# Fitting a nanobody to a DUF5678 protein

A lone histidine sits in a loop at this binding site, next to strands and helices that mix greasy side chains with charged ones. The target is a DUF5678 domain-containing protein from Chloroflexota, and the binder is a nanobody.

Target sequence: MGIVLKEPTLVWQIEQLASQSTRPVEQVLEMAVRTYLDERECDAIHIETEAFWAMHDELLSKFTGQYVAMFHGDVIDYGPDASILEQRVRERLGLLPVLIAPVEPGPRRDLRWRGGRIEAAR

Starting nanobody: QVKLEESGGGSVQAGGSLRLSCAASGHTADYPYMGWFRQVPGKEREGVARINLIMDRAWYADSVRDRFTISQDNAKNTVYLQMNSLKLEDTAIYYCTLMPSGDWRYNPPNNVWGQGTQVTVSS

Predicted complex (target, then binder):
């Protein structure tokens, strides 16, 4: 079963963009969908990141030296190995965005991973 | 195999209290949440209270906030729902559940459900 675009103005606009950039319509559509999915993932990880830092003191008291998995503003799993934690969470949640972050002392810092994994500083 | 054992239901006069219990056994590691939904016959199940077992953090439906308290005993894999100041509208079948997600709108097929416990509030 395929997906069909039915909005005529949208179809026309995509066709114009494809012509303007000398690209197949399918490529323009794939780029647009990929961009949308990336933006949704980034938005979700931003929400989880804010939740992580909002509860950071509590996380330190419970999980220092471990990783936590954040989903919908809450801790849903944790463990000492980020890769094992990520695998376990992916089996449960599939493609849904999850933030995996190390619980370490120190001030708020940028978390560099997207899609559920944070590389440890150092 | 995961099992839920519910207890504590019954009849009470309005303004009274009841305490529900739900004990989980088996492989529970995939379920960070436990809680209760309730159902009046002919209506959809509605969420009542849930607790994140990892963070010990509770959430409540607006209709029960300040009257109900959910808590856990980690050693026994058991959660409790203390229901105070009960109203006629609290009459329902209360279902304990294990949940992989805390989102009430995600009614996933993967929740584990108890058999249900009748709570009846009379005037």

Every structure and binding effect here comes from prediction, with nothing measured in a laboratory. Numbering runs sequentially along each chain rather than following an antibody scheme.

At the start, the nanobody's CDR2 loop lays I54 and M55 against target F63, V75 and their neighbors, while its N52 hydrogen-bonds to target D74 and the V75 backbone. CDR1 reaches target D74, I76 and R92, and CDR3 meets the histidine, H72. Each mutant is made from, and compared with, the best design so far: the incumbent.

## CDR2 and the target's leucines

What happens to binding in the mutant with N52D, M55R and Y106I? It is predicted to fall sharply, and no reliable pose emerges. The mutations would put an acid beside target D74, bring a charge to target L59 and F63, and alter a glancing contact with target L96. Their effects can't be separated.

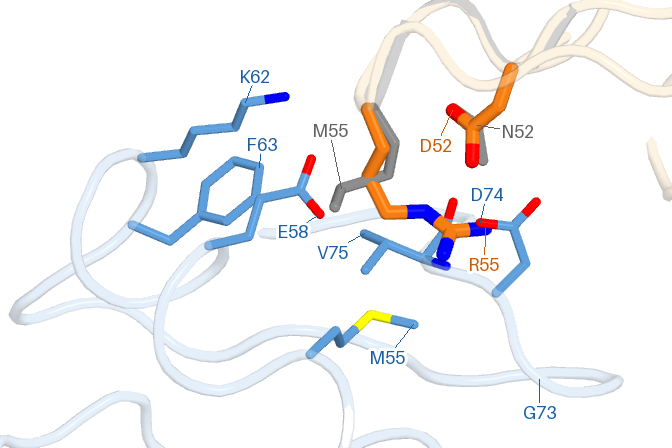
M55R and N52D overlaid on the incumbent's pose near target E58, F63 and D74, with old side chains gray, new ones orange and target residues blue. Only one of the repeated predictions is pictured each time, with dashes for its possible hydrogen bonds; the text follows the consensus of the predictions, so the two can differ.

Do A58P, R105D and Y106F together hold the target more firmly? Yes, predicted binding improves, and this mutant becomes the incumbent. Binder Y106 only grazes target L96, whereas F106 rests against both L93 and L96. The other two positions make no lasting contact, but could influence loop shape, so no single mutation gets the credit.

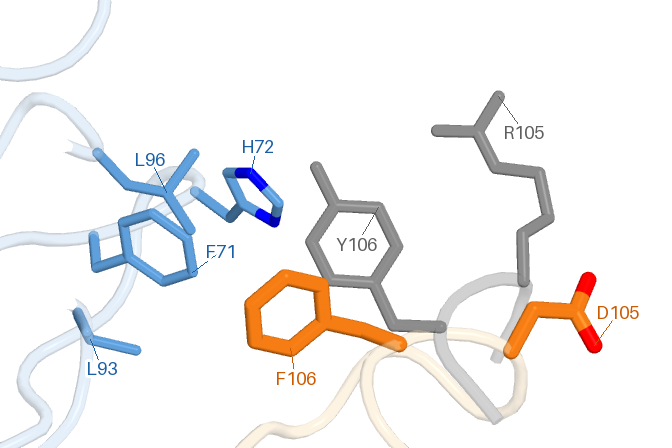
Y106F and R105D with target F71, H72, L93 and L96.

Does the F106V mutant bind less well? No, it is predicted to bind about as well, and the incumbent stays. Valine gives up both leucine contacts, while binder I54 picks up target V75. The ring's packing therefore seems dispensable at this stage.

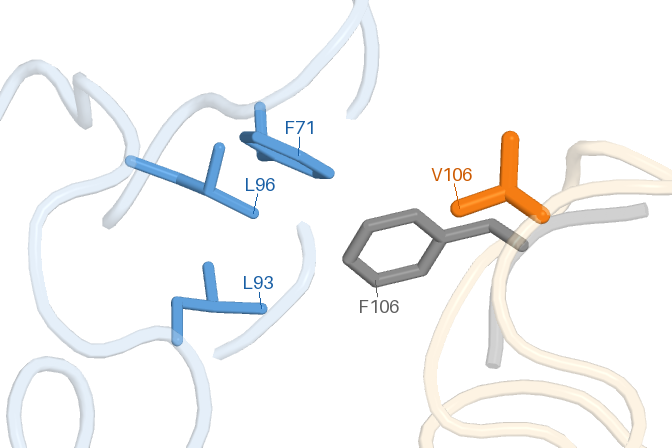
F106V with target F71, L93 and L96.

## Around target F63 and the D74–Y78 strand

Would skipping the mutant with P32E, N52V and I54Y mean missing a better binder? No, predicted binding is far weaker, with no dependable pose. Valine cannot make binder N52's side-chain hydrogen bonds, glutamate brings charge toward target I76, and tyrosine may crowd target F63 and Y78. Any of these could matter.

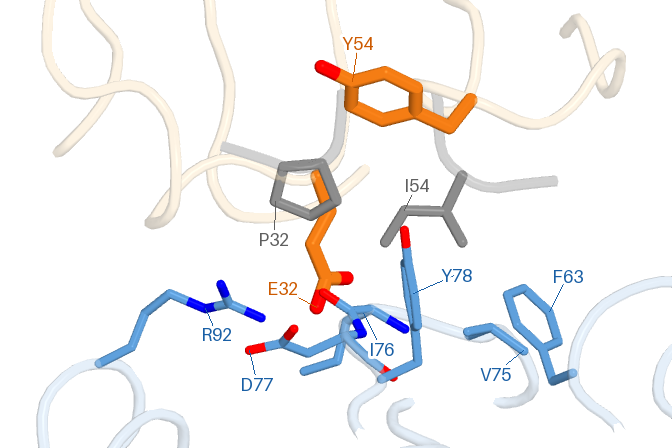
I54Y and P32E overlaid on the incumbent's pose near target F63, I76, Y78 and R92.

Could M55W weaken the interaction? Yes, the predicted loss is large. Binder M55 nestles among target E58, L59, K62, F63 and V75, but the mutant can't be placed with confidence. A rigid double ring probably cannot follow the contours that a flexible methionine does.

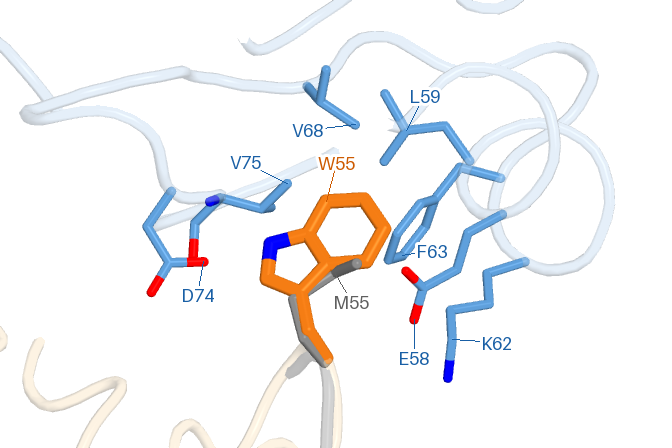
M55W overlaid on the incumbent's pose among target E58, L59, K62, F63 and V75.

What happens to binding with Y33F? It is predicted to rise, and the mutation is carried forward. Removing the hydroxyl trades a hydrogen bond to target D74 for packing against it, and binder N52 and R57 also lose their polar links to that aspartate. Meanwhile, binder I54, S101 and F106 gain contact with target V75, F71 and H72, respectively. The wider packing may outweigh the lost bonds.

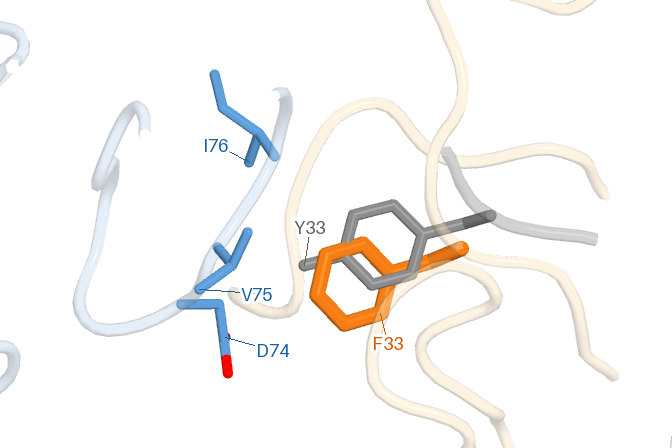
Y33F beside target D74, V75 and I76.

## CDR3 at target H72

Does D103T leave the target more firmly bound? No, less firmly, according to the prediction. Binder D103 both touches and hydrogen-bonds to target H72, while threonine only touches it. Binder F106 loses the histidine too, although F33 gains target I76. A branch so near the backbone may suit this loop poorly.

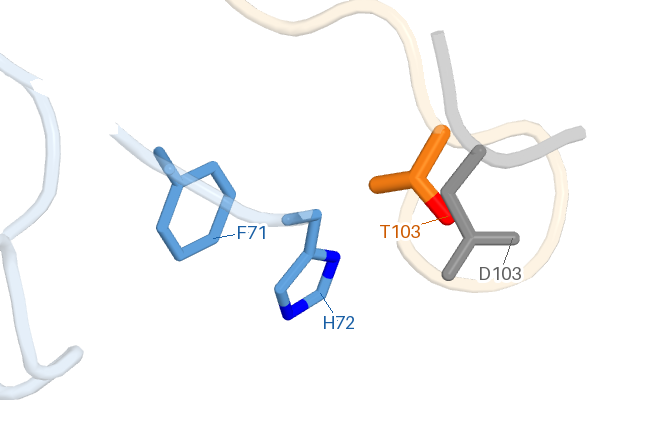
D103T beside target F71 and H72.

Does the D103L mutant bind less well than the incumbent? Yes, predicted binding is weaker. Leucine still leans on target H72, without the hydrogen bond. Its shape roughly resembles aspartate's, which suggests that this spot prefers a polar side chain.

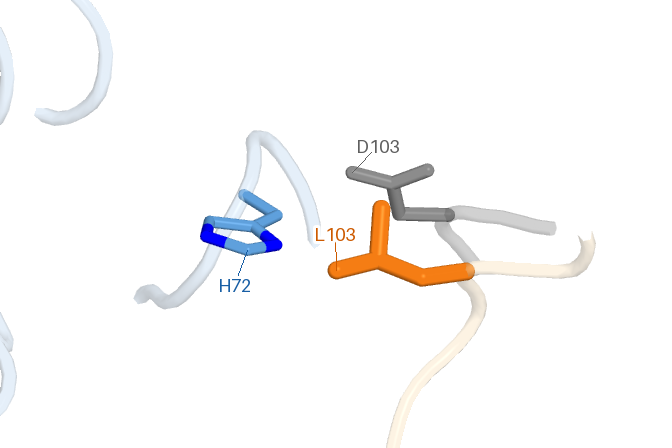
D103L beside target H72.

Would dropping D103W cost us a better binder? No, modelled binding declines steeply. Tryptophan finds no stable contact, binder F106 loses target F71 and L96, and binder I54 loses target V75. Binder M55 gains a backbone hydrogen bond to target K62, but the added bulk appears to unsettle the wider interface.

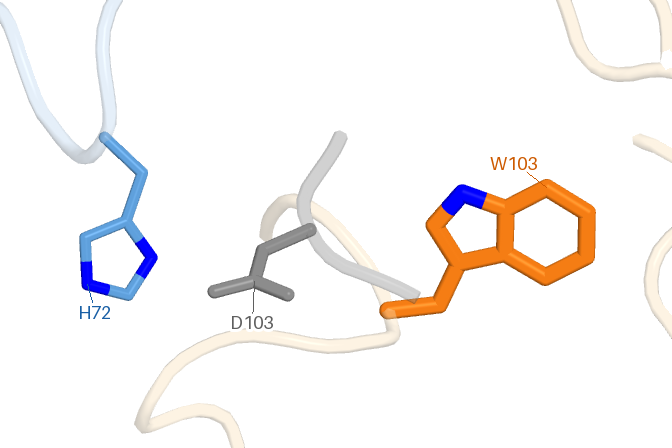
D103W with target H72.

## CDR1 near target R92

Could D30W weaken the interaction? Probably not: predicted binding stays similar, and the incumbent is kept. Aspartate's salt bridge to target R92 gives way to tryptophan lying against E91 and R92, and binder M55 adds a backbone hydrogen bond to target K62. It looks like an even trade.

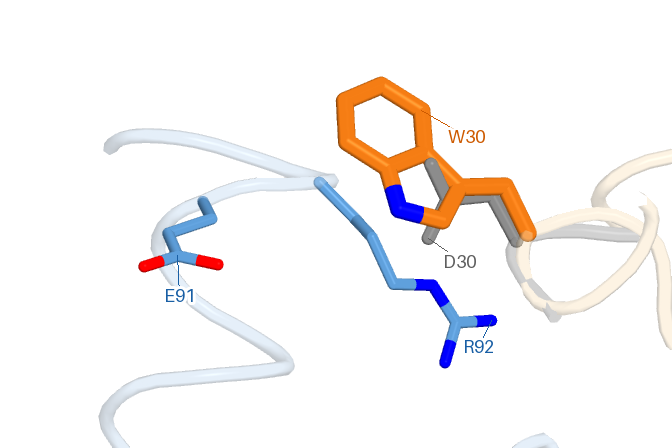
D30W beside target E91 and R92.

What does P32R do to binding? The prediction is a large drop. Proline rests on target I76, whereas arginine forms a salt bridge with target D77 but also approaches the positive R88 and R92. Repulsion and the loss of proline's rigidity may both contribute. Elsewhere, binder F33 and M55 gain contacts, while F106 loses target H72.

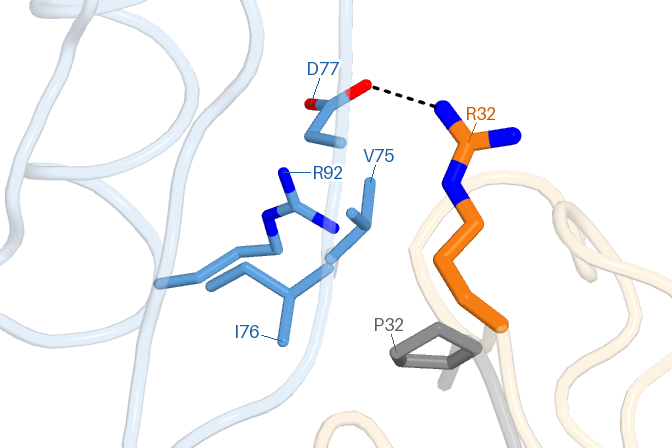
P32R near target I76, D77 and R92.

## The hydrophobic patch under CDR2

Does M55D give a firmer hold on the target? No, the computed hold is far weaker, and no trustworthy pose appears. Methionine's partners include target L59, F63 and V75, which offer little to a short, charged side chain. Target E58 may also repel it.

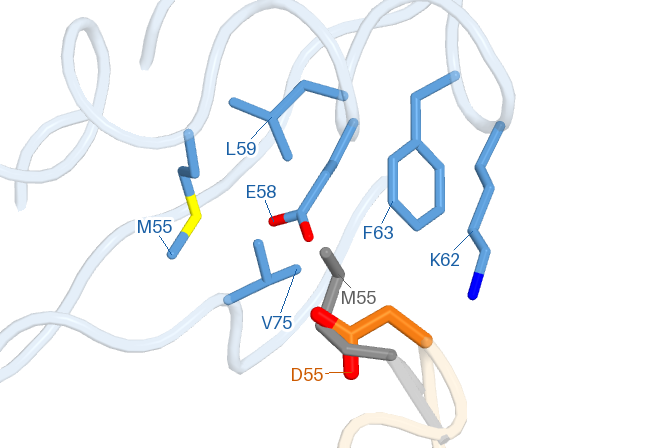
Binder M55D with target E58, L59, F63 and V75.

Does the M55Y mutant bind less well? Yes, much less well in the prediction, again without a convincing pose. Like tryptophan, tyrosine puts a stiff ring where methionine fits between the target's helix and strand, so shape probably matters alongside greasiness.

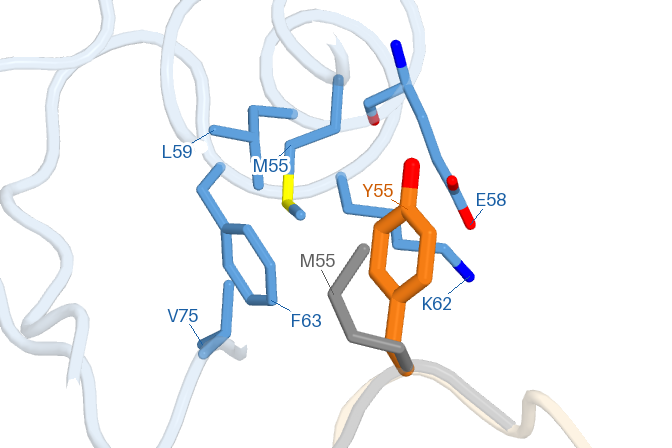
Binder M55Y overlaid on the incumbent's pose near target L59, K62, F63 and V75.

Would leaving out I54N mean overlooking a better binder? No, binding is expected to fall a long way. Isoleucine spans target F63, V75, I76 and Y78, while asparagine keeps only Y78. Binder N52 recovers its hydrogen bond to target D74, apparently too little to replace that nonpolar packing.

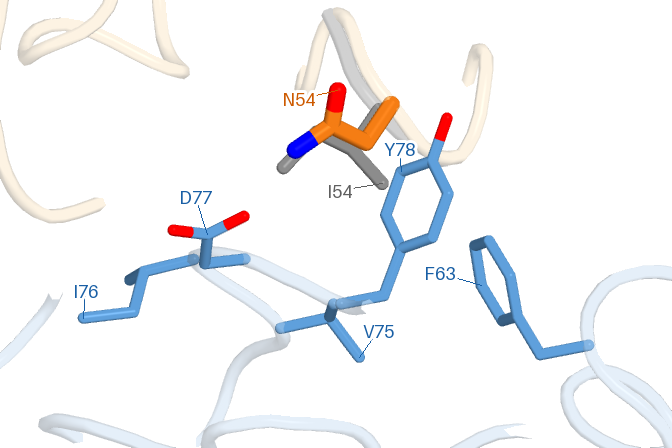
I54N among target F63, V75, I76 and Y78.

Could I54M, P100E and F106V together weaken the interaction? Yes, the predicted weakening is severe, and the pose is uncertain. The mutations reshape a central hydrophobic contact, put a charge where proline brushes target I76, and remove a ring from target F71, H72 and L96. F106V alone is tolerated in an earlier incumbent, but the cause here remains unresolved.

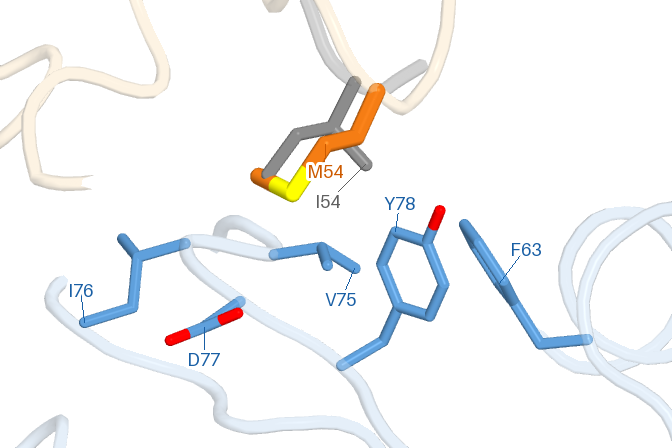
I54M among target F63, V75, I76 and Y78.

## Along CDR3

What happens to binding in the N110Y mutant? It is predicted to stay about level, so the incumbent stands. Neither side chain makes a persistent contact with the target, which probably explains the indifference.

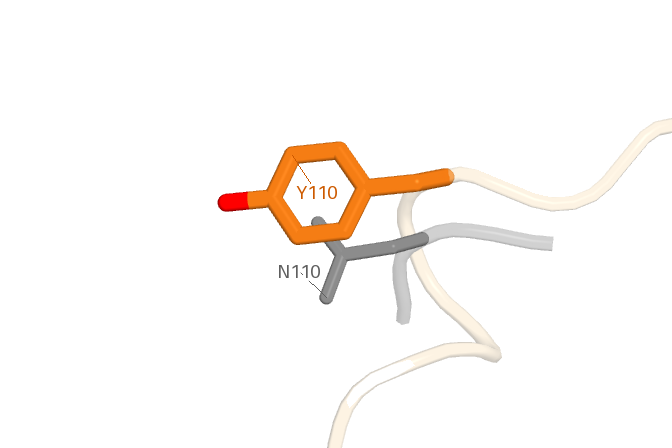
N110Y, with no target residue close enough to draw.

Does D103N leave the target more firmly bound? Yes, predicted binding strengthens, and the mutation is kept. Asparagine stays against target H72 without aspartate's hydrogen bond. Instead, binder S101 touches and hydrogen-bonds to the histidine, and binder N52 regains its bond to target D74. Taken with threonine, leucine and tryptophan, this suggests that position 103 benefits from aspartate's shape and polarity without needing its charge.

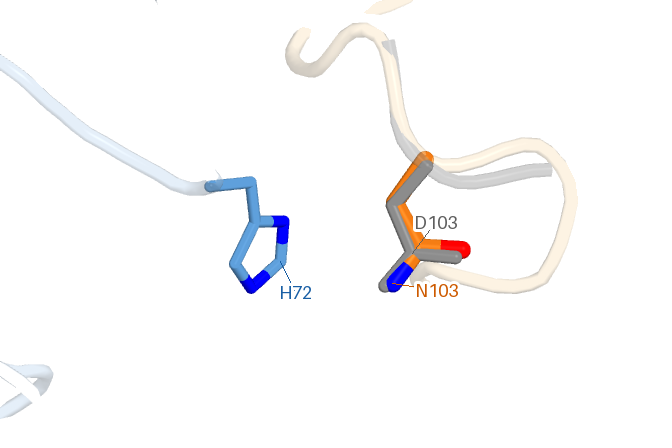
D103N beside target H72.

## The whole interface

The best design carries Y33F, A58P, D103N, R105D and Y106F. It is predicted to bind far better than the starting nanobody, with moderate confidence in the modelled interface.

Final nanobody: QVKLEESGGGSVQAGGSLRLSCAASGHTADYPFMGWFRQVPGKEREGVARINLIMDRPWYADSVRDRFTISQDNAKNTVYLQMNSLKLEDTAIYYCTLMPSGNWDFNPPNNVWGQGTQVTVSS

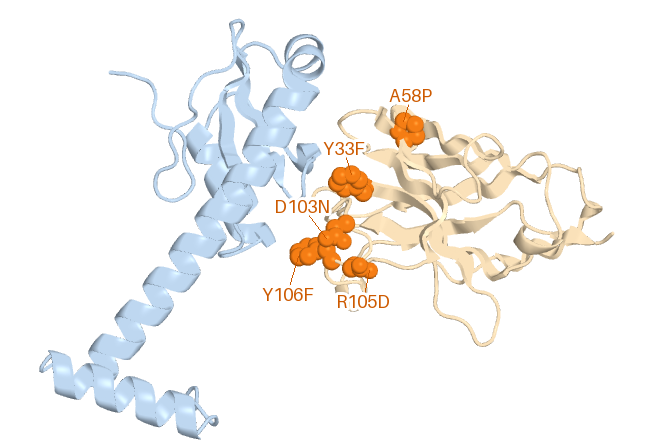
The final complex, with the target pale blue, the binder pale orange and side chains that differ from the start as orange spheres.

The predictions favor an interface anchored by binder I54 and M55 on the patch around target F63 and V75: a branched hydrophobe at 54 and a slender, flexible one at 55. Beside them, binder N52 supplies hydrogen bonds, though it is never mutated alone. In CDR1, they favor proline at 32 against target I76, and phenylalanine over tyrosine at 33.

At target H72, they favor a small, neutral, polar residue at binder position 103, with S101 making the hydrogen bond. Binder F106 adds packing nearby, although positions 106, 30 and 110 each tolerate a substitution. The changes to avoid, by these predictions, are aromatic rings or an acid at binder position 55, a polar residue at 54, arginine at 32, and threonine or large greasy side chains at 103.